The starting design is a 119-residue nanobody modelled against HPr, a bacterial phosphocarrier protein. It sits across the target's helices and the neighbouring loops and strand.

Target sequence: MISQQVKVQNKIGLHARPASMLVTAADKYQSQITIWNGDRSGNAKSMINLLALRVKMNDVITIQADGIDEKEAVAALTELVESKFGEE

Starting nanobody: EVQLVESGGGLVKPGGSLRLSCAASGFTISDYAMFWFRQAPGKEREFVSAIDDVGETYYADSVKGRFTISRDNAKNSLYLQMNSLRAEDTAVYYCVTFLYRSGLLVDYWGQGTLVTVSS

Here is the predicted structure of the unmutated complex.
């Protein structure tokens, strides 16, 4: 199990479009992937869980993965967040 | 106290339309993601649609293009406009939200409203 913190810097935060992108990316991996926003956590492969986290611009989230491909999963999702989901 | 009360279900022929309503109380719906789920007889509950706190919408593939989720913040109400209804849309439809309480995600469900599409 590994984790990485990353600051969300896209203006809208983790709304429907970037949440969908994150689910699509997470689904490529076998690892269990959890997103933390403070004491709130959600399954990265669940659109419902991600929207319920209410991640906003400037929130620092934790991407946690546990599984055979955990390093690759954390790296890919961290890069997606750092790219601001292709948004401002 | 969080309450969600659905209405607008009924019997409709294939190709018809219905509009479901959900009156919410105990919280402000514009601050949270709101959801429609449905459960057909003998099946598990399934996601239908969501609207997030900034008004962006998301739909299950099976309903995309036919259903429209919306809300009226002044009335604290959620809606589902269902067009081009099919027999497979027959289900109990639930208004749902998820709120964090002390770090735990707590789900709140209405009692449901029955939609029957009969050929």

Numbering runs sequentially along each chain, without an antibody scheme. The binder's F35, F37 and F98 gather around target I48, while its Y58 meets M47 and its L105 meets A52. In the CDR1 loop, D31 and Y32 engage target R54. In CDR2, D52, V54 and E56 cover target I12, H15 and A16, and D53 pairs with target K56. In CDR3, Y100 reaches target R40 and S41.

However plausible they look, all structures and binding effects here are computed, not measured.

## Variant 1

Q: Is the Y100F variant worth pursuing for binding?

A: Not for binding, which is predicted to be about unchanged. Without its hydroxyl, this CDR3 ring loses a hydrogen bond to the backbone of target S41, but stays against R40 and adds A52 and L53. Loss and gain may cancel. We keep the starting design.

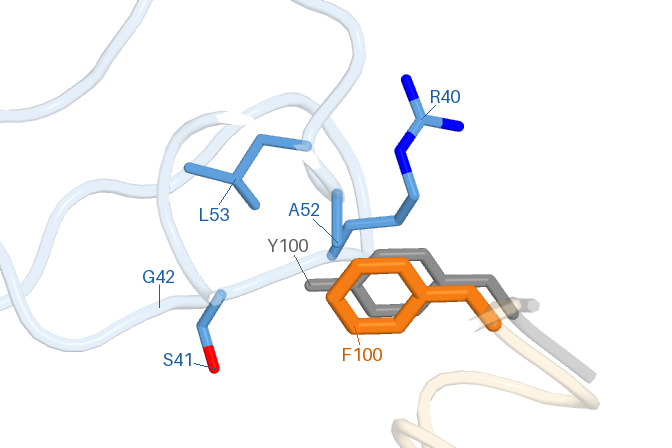
Y100F is shown with the old side chain gray, the new one orange, and target R40, S41, A52 and L53 blue. Throughout, dashed lines are the polar contacts of just the one model drawn; the description keeps to bonds found in a majority of the models.

## Variant 2

Q: Is D31E+Y100Q an improvement over the best design so far?

A: No, it's a predicted step backward. Binder D31 had hydrogen-bonded to target R54 through backbone, and Y100 had engaged target R40 and S41; neither replacement can be placed reliably. Flexible glutamine may be a poor substitute for a ring, but we cannot separate the edits.

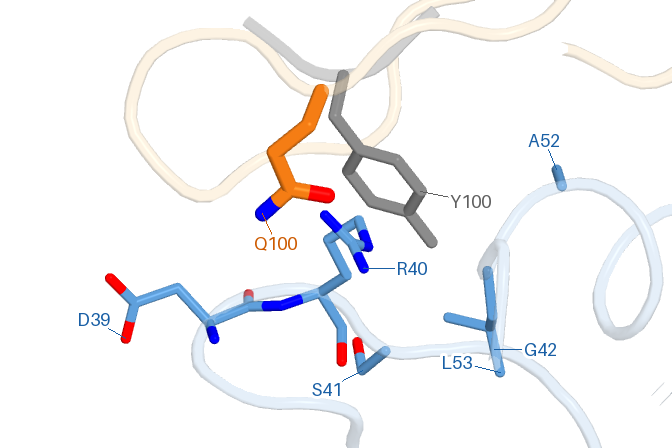
Y100Q is shown near target R40, S41, A52 and L53.

## Variant 3

Q: Plainly, does F35Y+L99I help or harm binding?

A: It helps, by prediction, and both edits are carried forward. In CDR1, Y35 rests against target I48 as phenylalanine did, while CDR3 position 99 has no lasting target contact before or after. Elsewhere, binder Y58 picks up target L51, which suggests a small adjustment in fit. This variant alone credits neither edit.

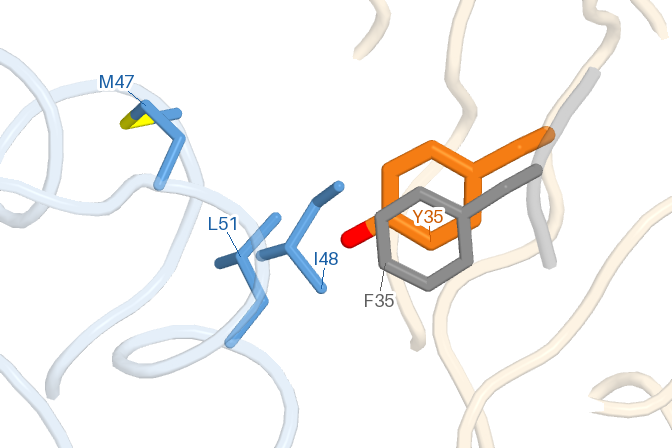
F35Y appears beside target M47, I48 and L51.

## Variant 4

Q: What is the verdict on L105M?

A: Strongly detrimental to predicted binding. L105 in CDR3 lay against target A52, and with methionine the binding arrangement becomes uncertain. Branched leucine may cover this small helical patch better than a more flexible chain.

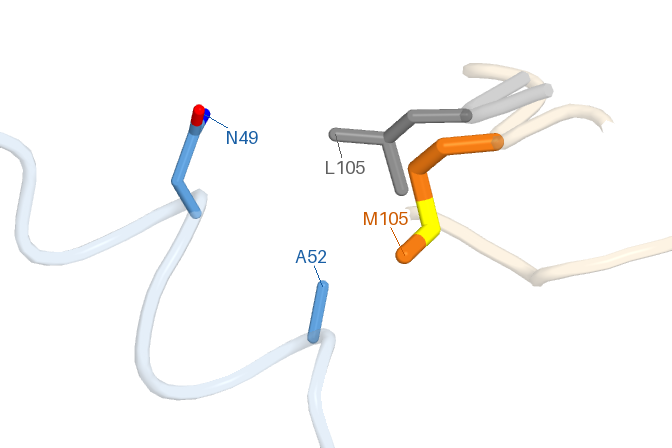
L105M is overlaid on the earlier pose beside target N49 and A52.

## Variant 5

Q: What does A33S+E56D do to binding?

A: It is predicted to weaken binding greatly. Binder A33 in CDR1 touched target L51, while E56 lay along target A16 and R17, hydrogen-bonding to H15 and the R17 backbone. No dependable pose remains. Serine brings polarity to a nonpolar contact and aspartate has less reach, so either could be responsible.

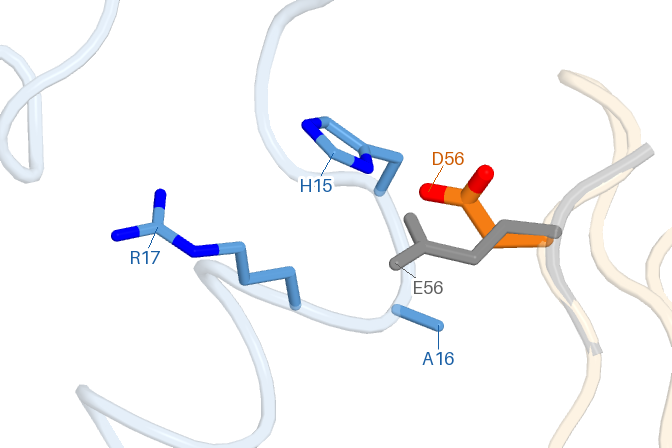
E56D is overlaid on the earlier pose with target H15, A16 and R17.

## Variant 6

Q: Is D53I worth pursuing?

A: No, it is expected to bind far worse. D53 in CDR2 formed a salt bridge with target K56, and the isoleucine variant has no clear placement. A hydrocarbon cannot balance lysine's positive charge, which probably explains the loss.

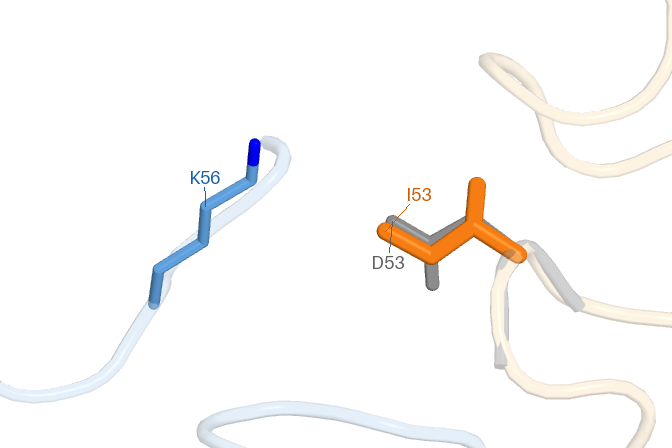
D53I is shown with target K56.

## Variant 7

Q: Does Y35F improve on the best design so far?

A: No, it's a large predicted step backward. Binder Y35 contacted target I48, and restoring phenylalanine while keeping I99 leaves the pose unresolved. So L99I alone does not account for the earlier gain, and the hydroxyl appears to matter in this background. The contacts don't show why.

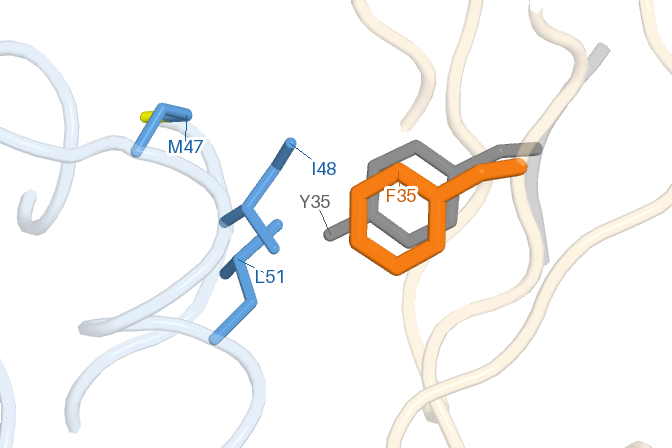
Y35F appears beside target M47, I48 and L51.

## Variant 8

Q: Does Y35W+E56D help or harm?

A: Neither, really: predicted binding is about the same, so we keep Y35 and E56. The larger W35 spreads from target I48 onto M47 and L51, while binder Y58 loses L51. D56 still hydrogen-bonds to target H15 but gives up A16 and R17. These changes may offset each other. Since E56D is tolerated here, suspicion in variant 5 shifts toward A33S, although W35 could be masking a cost.

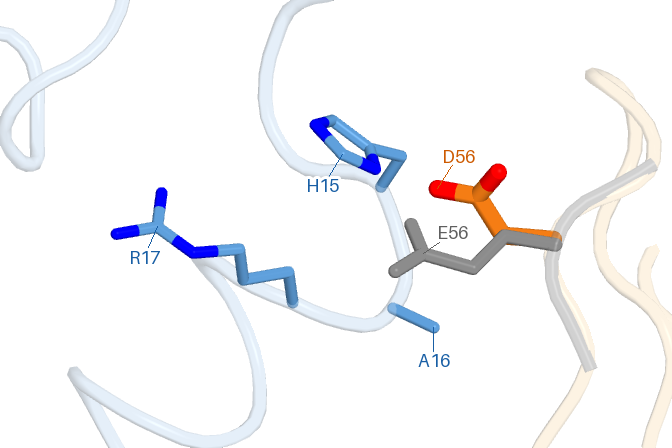
E56D is shown with target H15, A16 and R17.

## Variant 9

Q: Your verdict on Y58L+Y100L?

A: Highly detrimental in the prediction. Binder Y58 covered target A16, M47 and L51, and Y100 covered R40, A52 and L53 while bonding to the S41 backbone. With two leucines, no trustworthy pose emerges. Broad, flat rings may be needed at one site or both.

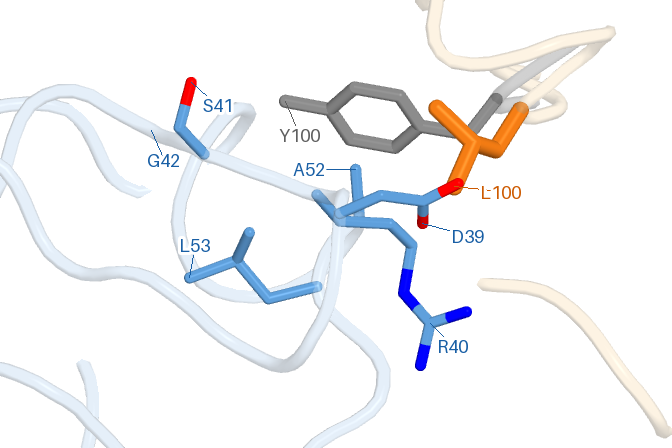
Y100L is superimposed on the earlier pose near target R40, S41, A52 and L53.

## Variant 10

Q: How does F98H+Y100W affect binding?

A: It sharply weakens modelled binding. In CDR3, F98 leaned on target I48 and Y100 spanned the patch around R40; their replacements have no assured position. Histidine may be too polar or tryptophan too bulky, and we cannot tell which matters.

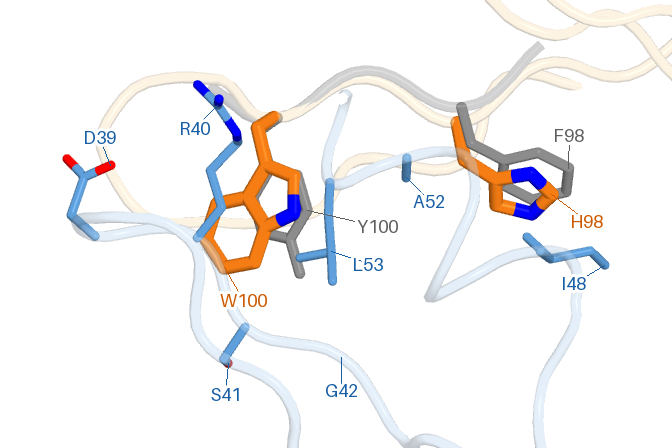
F98H+Y100W is shown with target R40, S41, I48, A52 and L53.

## Variant 11

Q: Is E56N+F98S worth taking further?

A: No, it is predicted to bind far worse. Binder E56 had engaged target H15, A16 and R17, and F98 had met I48, but the new contacts are uncertain. Asparagine removes charge and reach, while serine removes a hydrophobic ring. Either or both could cause the drop.

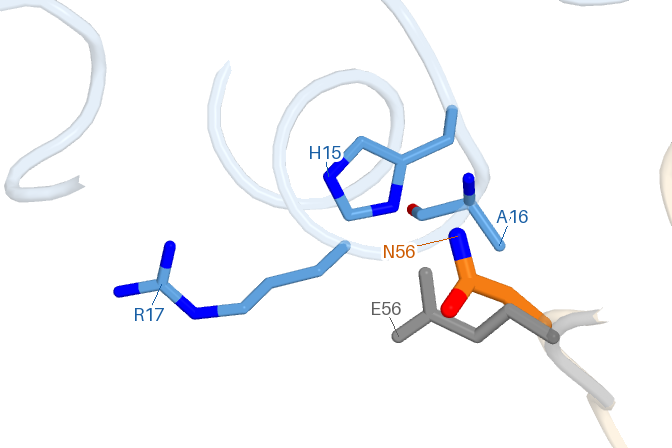
E56N is laid over the earlier pose beside target H15, A16 and R17.

## Variant 12

Q: Is A33W an improvement over the best design so far?

A: No, the prediction is a long step backward. The methyl group of binder A33 sat against target L51, and with tryptophan the complex cannot be modelled with confidence. There is probably too little room for a double ring.

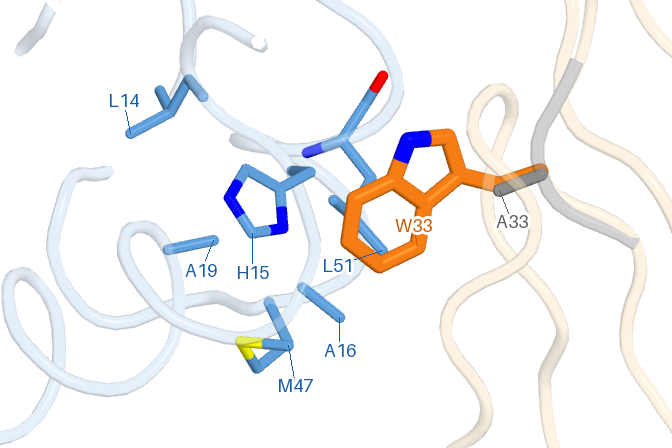
A33W is overlaid on the earlier pose near target H15, A16, M47 and L51.

## Variant 13

Q: Put simply, does D52Y help or harm?

A: It harms predicted binding severely. D52 in CDR2 hydrogen-bonded to the backbone of target A16, whereas the tyrosine variant finds no reliable seat. A short carboxylate suits backbone NH groups near the start of a helix, and a bulky ring likely cannot reproduce that geometry.

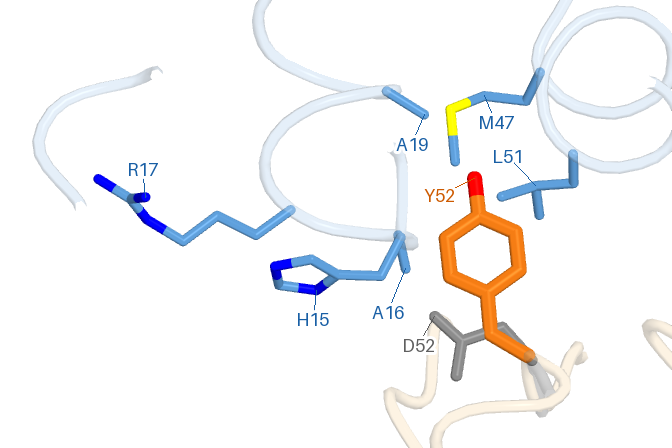
D52Y is superimposed on the earlier pose near target H15, A16, R17 and L51.

## Variant 14

Q: And the verdict on Y58F?

A: Beneficial, as computed, and this becomes the best design so far. The CDR2 ring touches target A16, M47 and L51 both before and after, so the contacts alone don't explain the gain. Perhaps this nonpolar patch prefers a ring with no hydroxyl to pull away from water.

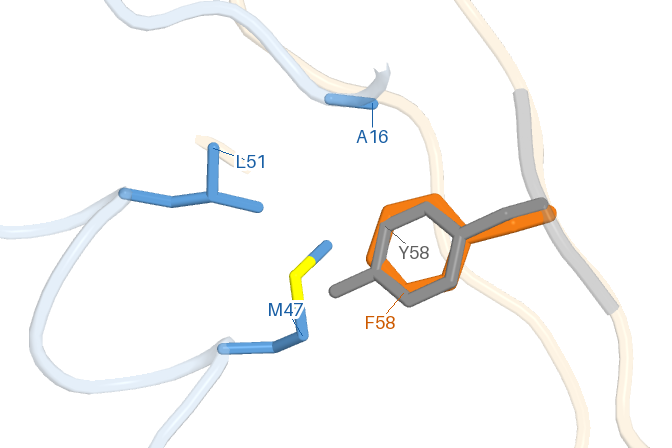
Y58F appears with target A16, M47 and L51.

## Variant 15

Q: With F58 in place, what does D52Y do to binding?

A: It again weakens predicted binding greatly. Here binder D52 touched target L51 as well as bonding to the A16 backbone, and tyrosine leaves the pose in doubt. The repeat supports a preference for a compact hydrogen-bond acceptor.

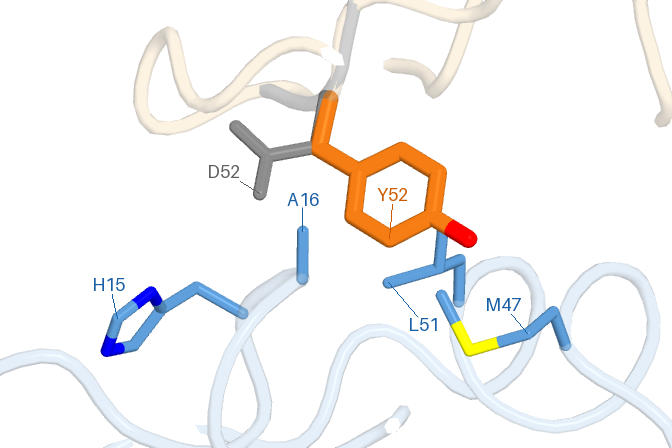
D52Y is laid over the earlier pose with target H15, A16, M47 and L51.

## Variant 16

Q: Is A33W worth pursuing alongside F58?

A: No, it is expected to bind far worse. The contact between binder A33 and target L51 again gives way to an uncertain arrangement. Removing the hydroxyl at position 58 apparently makes no room for tryptophan.

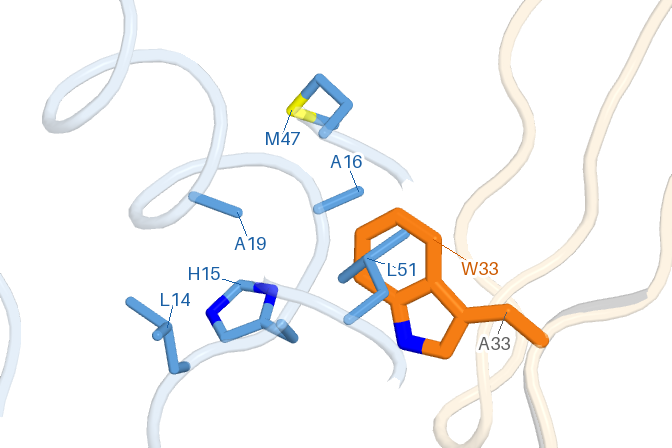
A33W is superimposed on the earlier pose beside target H15, A16, M47 and L51.

## Variant 17

Q: Is Y100F an improvement over the best design so far?

A: Yes, a predicted improvement, and we keep it. Binder F100 retains target R40, A52 and L53 and gives up the hydrogen bond to S41. That bond may barely repay the cost of taking water off the hydroxyl. The same edit is neutral in variant 1, so its value seems to depend on the other edits, in a way the contacts don't settle.

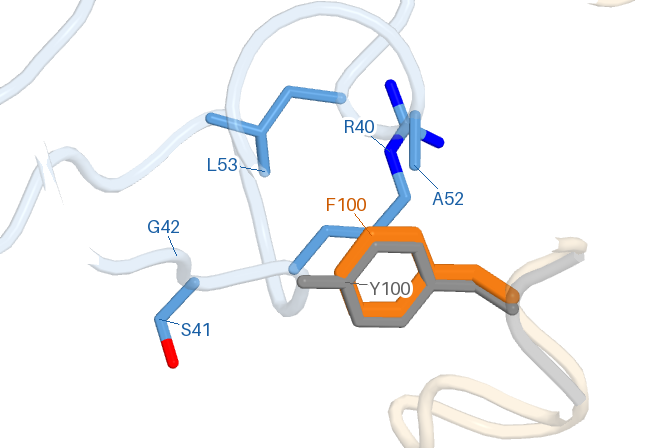
Y100F is shown with target R40, S41, A52 and L53.

## What HPr wants from a binder

The best design overall carries F35Y+Y58F+L99I+Y100F. It is predicted to bind far better than the start, and its interface is modelled with confidence.

Final nanobody: EVQLVESGGGLVKPGGSLRLSCAASGFTISDYAMYWFRQAPGKEREFVSAIDDVGETFYADSVKGRFTISRDNAKNSLYLQMNSLRAEDTAVYYCVTFIFRSGLLVDYWGQGTLVTVSS

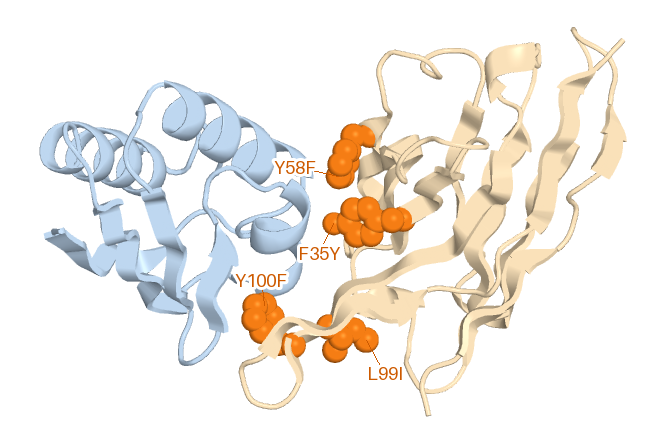
The whole final complex is shown with the target pale blue, the binder pale orange and the side chains that differ from the start as orange spheres.

The predictions favor aromatic cover for the target's hydrophobic helical surface. Binder Y35 and F98 meet I48, F58 lies over A16, M47 and L51, and F100 spans R40, A52 and L53. Hydroxyls have to be judged by site and background: phenylalanine is preferred at 58 and, with the other edits present, at 100, whereas tyrosine is preferred at 35 alongside I99. Tryptophan at 35 is tolerated when paired with D56. A small alanine at 33 and a leucine at 105 complete the nonpolar contact.

Around that core, the predictions favor keeping the binder's polar partners: D52 for the target's A16 backbone, D53 for K56, and probably an acidic residue at 56 for H15. Binder D31 and Y32 stay on target R54, and V54 on I12 and H15, though none is tested alone.

They disfavor bulky rings at binder positions 33 and 52, a hydrophobic replacement at 53, and methionine at 105. Giving up the rings at 58, 98 or 100, or using histidine at 98 with tryptophan at 100, also looks risky, although that evidence comes only from paired edits.